Client: The target is the RNase III domain of Ribonuclease 3 1 from Nostoc sp.

Target sequence: MYKLLMFRDDKLLRRALTHRSYVNENPEEGEHNERLEFLGDAILNFLSGEYLYRSHPDRGEDELTRRRSALVDEKQLAKFAIEVGLDFKMRLGKGAIRDGGYQNPNLLSSTFEAVIGAYYLDNN

Starting antibody Fv: VH: EVQLVQSGAEVKKPGSSVKVSCKASGGFPDDSRISWVRQAPGQGLEWMGVILPISGTTNYAQKFQGRVTITADESTSTAYMELSSLRSEDTAVYYCARDLDGTGALGSWGQGTLVTVSS VL: NFMLTQPHSVSESPGKTVTISCTRSSGSSGLYFVQWYQQRPGSAPTTVIYEVSKRPSGVPDRFSGSIDSSSNSASLTISGLKTEDEADYYCQSHEPGSFYAVFGGGTKLTVL

This is the structural model for those sequences.
Amino acid sequence: MYKLLMFRDDKLLRRALTHRSYVNENPEEGEHNERLEFLGDAILNFLSGEYLYRSHPDRGEDELTRRRSALVDEKQLAKFAIEVGLDFKMRLGKGAIRDGGYQNPNLLSSTFEAVIGAYYLDNN
Amino acid sequence: EVQLVQSGAEVKKPGSSVKVSCKASGGFPDDSRISWVRQAPGQGLEWMGVILPISGTTNYAQKFQGRVTITADESTSTAYMELSSLRSEDTAVYYCARDLDGTGALGSWGQGTLVTVSS
Amino acid sequence: NFMLTQPHSVSESPGKTVTISCTRSSGSSGLYFVQWYQQRPGSAPTTVIYEVSKRPSGVPDRFSGSIDSSSNSASLTISGLKTEDEADYYCQSHEPGSFYAVFGGGTKLTVL
Repeated sequence: MYKLLMFRDDKLLRRALTHRSYVNENPEEGEHNERLEFLGDAILNFLSGEYLYRSHPDRGEDELTRRRSALVDEKQLAKFAIEVGLDFKMRLGKGAIRDGGYQNPNLLSSTFEAVIGAYYLDNN
Repeated sequence: EVQLVQSGAEVKKPGSSVKVSCKASGGFPDDSRISWVRQAPGQGLEWMGVILPISGTTNYAQKFQGRVTITADESTSTAYMELSSLRSEDTAVYYCARDLDGTGALGSWGQGTLVTVSS
Repeated sequence: NFMLTQPHSVSESPGKTVTISCTRSSGSSGLYFVQWYQQRPGSAPTTVIYEVSKRPSGVPDRFSGSIDSSSNSASLTISGLKTEDEADYYCQSHEPGSFYAVFGGGTKLTVL
């Protein structure tokens, strides 16, 4: 779990943790995490699809699709984010913090995907 | 570097309350967290609670729930810890500490405030 | 809540290497991020290791940290011991999904 946050490139991890609200208030920070989230979403869908395909050879596409959707839904990803401490480490703007951003499932799940995307880049 | 400066030592009677201040020179950094940690004479470090000054969100150790109140004033960059219903076992040095870049590490520590509770 | 267990004391000669352990009491949840603090008598603690193995600016590289997830333990290693390293050392970690910090009981390092 914690190994997902052990990067060779600390700047890449910092970007993955940086929400657009932070960049809006700190323009010198550079890029927020949304492109990494896009990459991470693709990676998670691939890995979960591959797992389900290999693990359930007797199941139809409709069932595999439902199971994949459950594995990567917002609620499940937000739970994973909390388990690795992202509710602690997200870099949020002051407005987002006041709105309860550290506990927001949307932000938690998006940040988890961004960390997956960044981890992939850091290892390849 | 930003310093945390705490209020001076206090002597209190059992049953009273104490409020310790902690001023951050240079203000509260974005998303900073201020923790309070105490240390009884000859004993180890004991975490009491934390505040996120921007939102006012707090979390207290179970042992202190109901007796401790942590607050912050962004305009003065000052955090406060108030401990009520004091007992002799509350005699300790009380530290405030600021997290290191959102890591959860307590990177900057105040000088400590000795609170003595005696009859 | 979990507990962090440290040896009460360790000692070693100047120039040698010492390792201080920090073990979590609960199951395979593992140690998340582990921090190490040094405290000299009469002084506030200072951070010597954060996030398992990282050093704050100004901390010598003879201080190193590691984690062994198979035994739920972290270690602080101090090589090239100096008399100025004589202090109390505390490990600290967090409960997952909360801001709850937990400290170890502390280890007195004596340099003889």

Consultant: Every structure and outcome here comes from prediction, not measurement.

Client: Numbering each chain sequentially, with H: for heavy, L: for light and target residues unprefixed, what does L:F99->I do?

Consultant: It ranks lower than the start. L:F99 in CDR-L3 rests against target F88, and isoleucine may be a poor substitute for its ring, though the mutant's pose is too uncertain to tell.

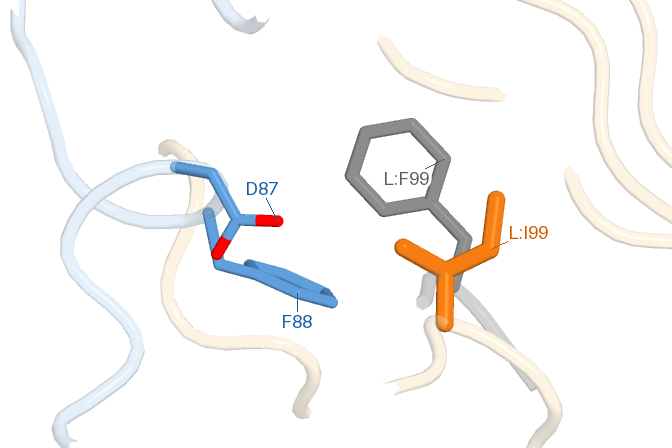
L:F99->I overlaid on the earlier pose, with the old side chain gray, the new orange, and target D87 and F88 blue. These views use one predicted model apiece and draw its polar contacts as dashes; the text follows the consensus of the predictions, so the two can differ.

Client: What about H:R33->H with H:L52->I?

Consultant: Computed binding goes down, so the start stays. H:R33 in CDR-H1 lies against F88 and hydrogen-bonds to its backbone, while H:L52 in CDR-H2 meets target Y102. The mutant cannot be placed reliably, and neither mutation can be blamed alone.

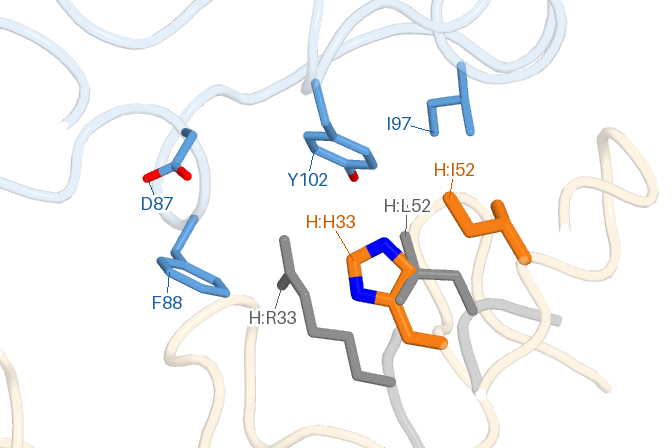
H:R33->H and H:L52->I with target D87, F88, I97 and Y102.

Client: And H:D31->N, H:G102->Y and L:F33->H together?

Consultant: A predicted gain makes this the running best. In CDR-H3, glycine only grazes F88 and K89, whereas H:Y102 packs against K89 and R91. Position L:33 in CDR-L1 trades L5 and K89 for G85, and H:31 stays peripheral. Filling space beside K89 plausibly helps, but the pose shifts and no mutation is isolated.

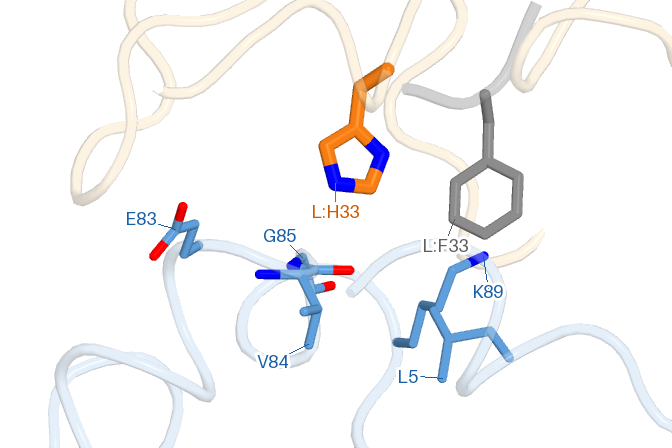
L:F33->H with target L5, E83, V84, G85 and K89.

Client: How does H:D30->P fare?

Consultant: It ranks about level and is not kept. H:D30 in CDR-H1 forms a salt bridge with K94 but sits near the like-charged E25; proline merely brushes I97. The bridge may be worth little, or losing the repulsion may compensate.

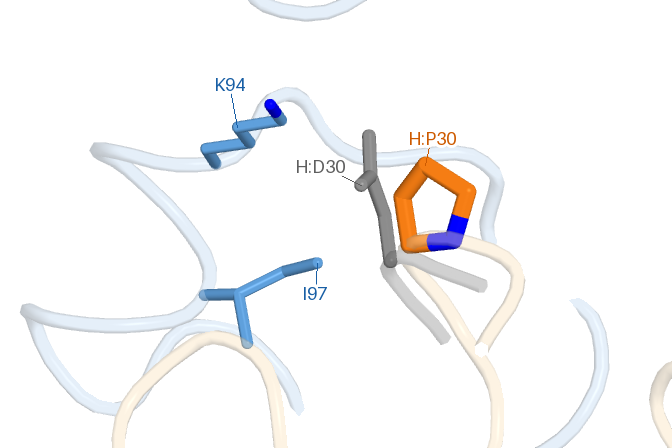
H:D30->P with target K94 and I97.

Client: What happens with L:S29->H?

Consultant: Computed binding holds steady, so serine stays. Neither residue at this CDR-L1 position keeps hold of the target. Neighbors gain hydrogen bonds to the E83 and L5 backbones, while some packing on G85 and R98 disappears.

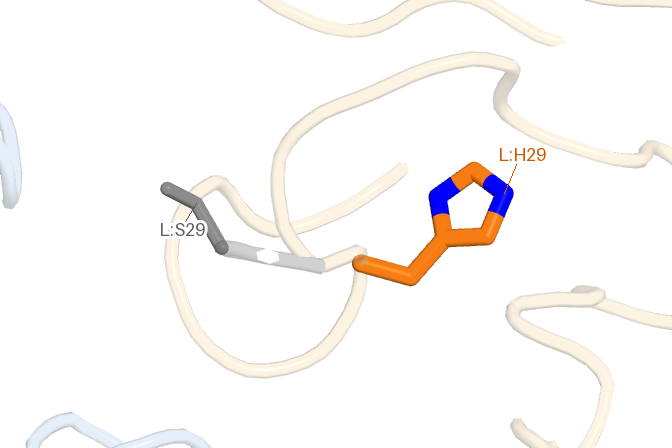
L:S29->H, with the old binder overlaid on the new pose and no target residue close enough to draw.

Client: And H:Y102->R with L:F99->W?

Consultant: Predicted affinity is higher, and both are carried forward. H:R102 keeps the packing on K89 and R91, despite R91's like charge, and its backbone hydrogen-bonds to K89. The larger ring of L:W99 retains target F88 and Y102 and also reaches Q103. Either mutation could be responsible.

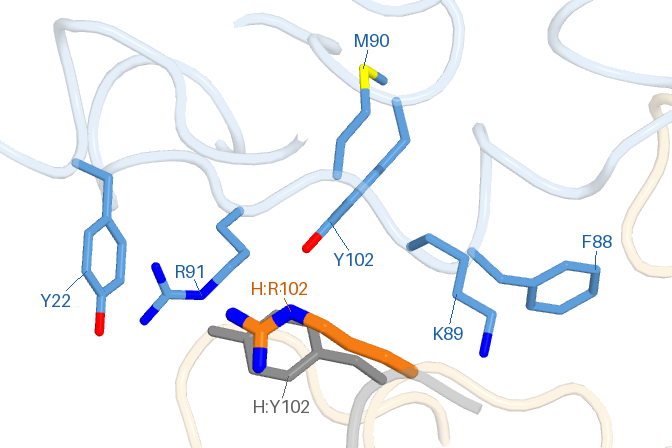
H:Y102->R with target Y22, F88, K89, M90, R91 and Y102.

Client: What does L:P96->N do?

Consultant: The ranking hardly moves, and proline remains. Either residue in this CDR-L3 spot only skims I82. L:W99 loses its packing on F88, at no evident cost.

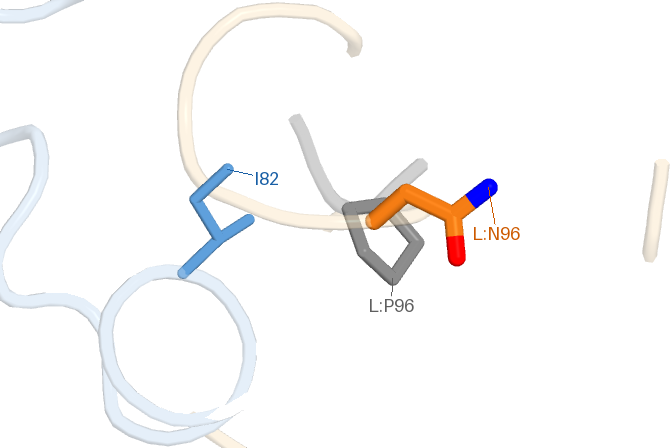
L:P96->N with target I82.

Client: How about H:S32->A?

Consultant: It ranks higher and becomes the running best. Neither side chain at this CDR-H1 position steadily touches the target, so the contacts do not explain the result.

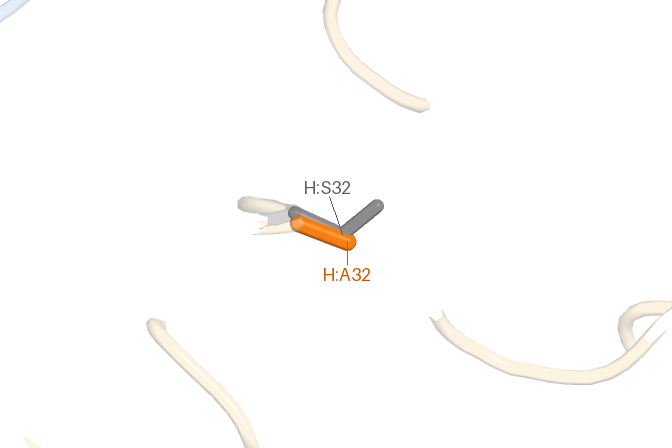
H:S32->A, with no target residue near enough to show.

Client: And H:R33->K with H:I54->P?

Consultant: That is a predicted loss, and both are dropped. H:I54 in CDR-H2 spans K94, I97 and R98 on a target helix, while proline reaches only K94. H:K33 scarcely meets F88, where arginine packs. Reduced packing at either site may outweigh the contacts gained elsewhere.

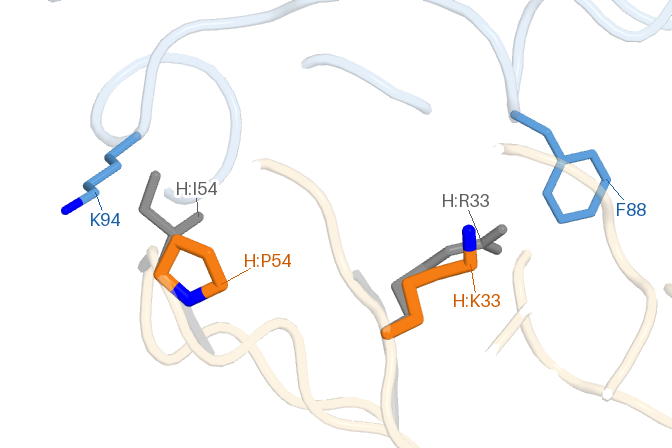
H:I54->P and H:R33->K with target F88 and K94, the old binder overlaid on the new pose.

Client: What comes of L:Y32->V?

Consultant: Predicted affinity is about the same, so tyrosine stays. Its ring in CDR-L1 lies against Y2 and E83, which the smaller valine only grazes, suggesting this packing contributes little.

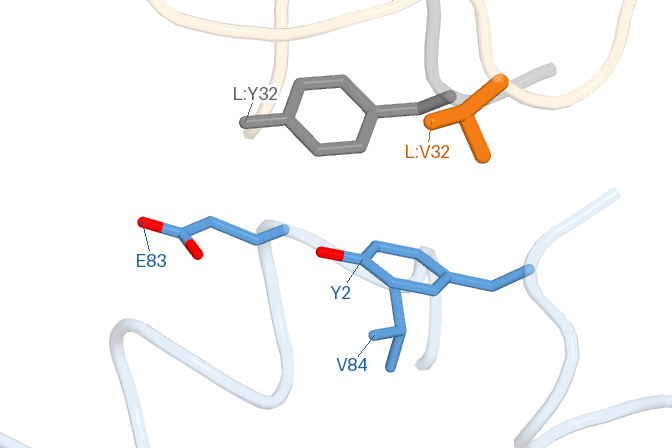
L:Y32->V with target Y2, E83 and V84.

Client: What about H:R33->V, H:T103->L and L:W99->V?

Consultant: Computed binding goes down sharply, and the running best stands. L:V99 touches G85 and F88 but lacks tryptophan's hydrogen bond to D87 and packing on target Y102. H:V33 still meets F88, and H:103 in CDR-H3 remains marginal. Losing the large ring may matter, but three mutations and a different pose obscure the cause.

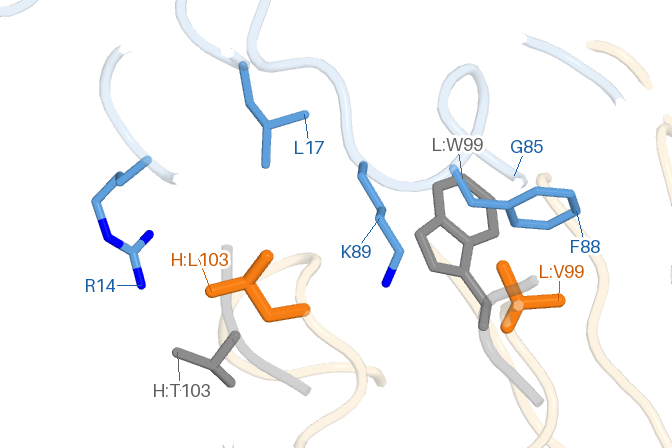
L:W99->V and H:T103->L with target R14, L17, G85, F88 and K89, the old binder overlaid on the new pose.

Client: And L:V52->I?

Consultant: There is no clear predicted gain or loss, and valine is retained. The longer isoleucine in CDR-L2 reaches M1, where valine has no lasting contact, apparently to little benefit.

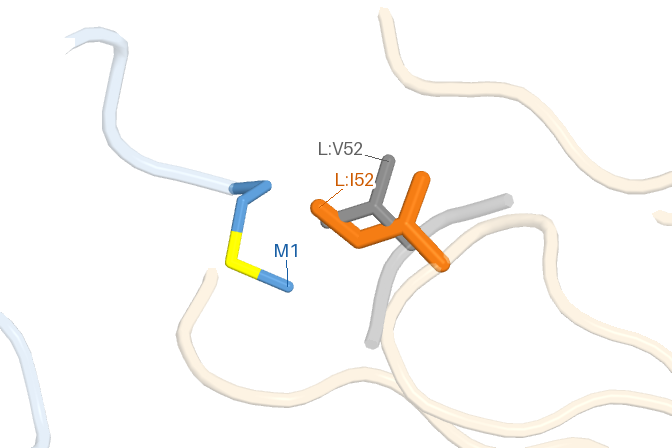
L:V52->I with target M1.

Client: How do L:H33->S, L:E51->W and L:H94->I fare?

Consultant: The mutant ranks far lower and is set aside. L:E51 in CDR-L2 exchanges its salt bridge with K89 for tryptophan packing on L5 and K89. L:S33 lacks histidine's hydrogen bond to the V84 backbone, while L:I94 in CDR-L3 keeps contact with F88. H:R102 also loses its hydrogen bond to K89. Depriving that lysine of polar partners is a plausible cause, though not isolated.

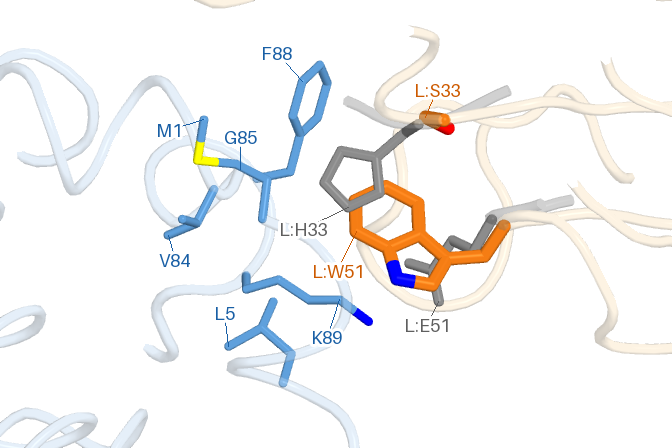
L:E51->W and L:H33->S with target M1, L5, V84, G85, F88 and K89.

Client: What does L:H94->V do?

Consultant: Computed binding goes up, and valine is kept. Both residues pack against F88, but a compact nonpolar side chain may suit that ring better. L:P96 now settles against I82 and G85, and framework H:E74 gains a salt bridge with R98 as H:D30 loses its own with K94.

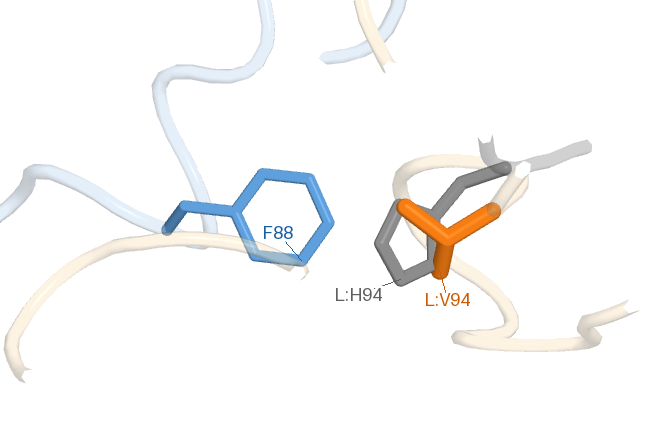
L:H94->V with target F88.

Client: Which design is best overall?

Consultant: This one, carrying H:D31->N, H:S32->A, H:G102->R, L:F33->H, L:H94->V and L:F99->W. It ranks far higher than the start, with a confidently predicted interface.

Final sequence: VH: EVQLVQSGAEVKKPGSSVKVSCKASGGFPDNARISWVRQAPGQGLEWMGVILPISGTTNYAQKFQGRVTITADESTSTAYMELSSLRSEDTAVYYCARDLDRTGALGSWGQGTLVTVSS VL: NFMLTQPHSVSESPGKTVTISCTRSSGSSGLYHVQWYQQRPGSAPTTVIYEVSKRPSGVPDRFSGSIDSSSNSASLTISGLKTEDEADYYCQSVEPGSWYAVFGGGTKLTVL

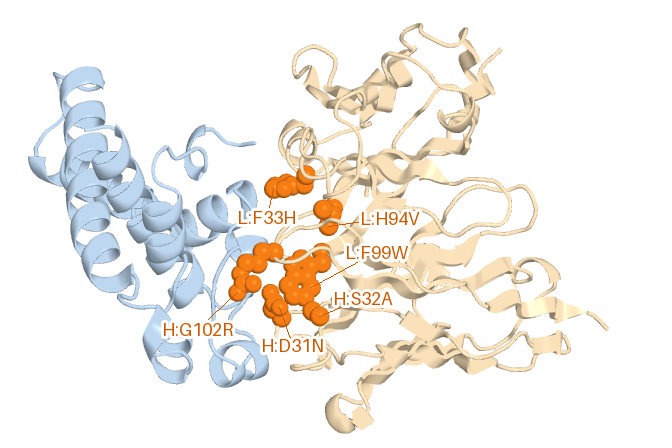
The final complex, with the target pale blue, the binder pale orange and side chains differing from the start as orange spheres.

Client: What does this target want from a binder?

Consultant: The predictions favor surrounding F88 with a compact nonpolar residue at L:94 and an aromatic at L:99, where tryptophan also reaches target D87, Y102 and Q103. Around K89, they favor designs with an acid at L:51 and a large side chain at H:102. Higher-ranking designs also keep H:R33 on F88, histidine at L:33 by the target backbone, and nonpolar H:L52 and H:I54 around I97. Much of this rests on combined mutations, though valine at L:94 and alanine at H:32 each help alone.

The predictions argue against aliphatic residues at L:99 and, less certainly, against replacing L:E51 or H:R33 or putting proline at H:54. Contacts with M1 and Y2, and the salt bridge to K94, appear optional.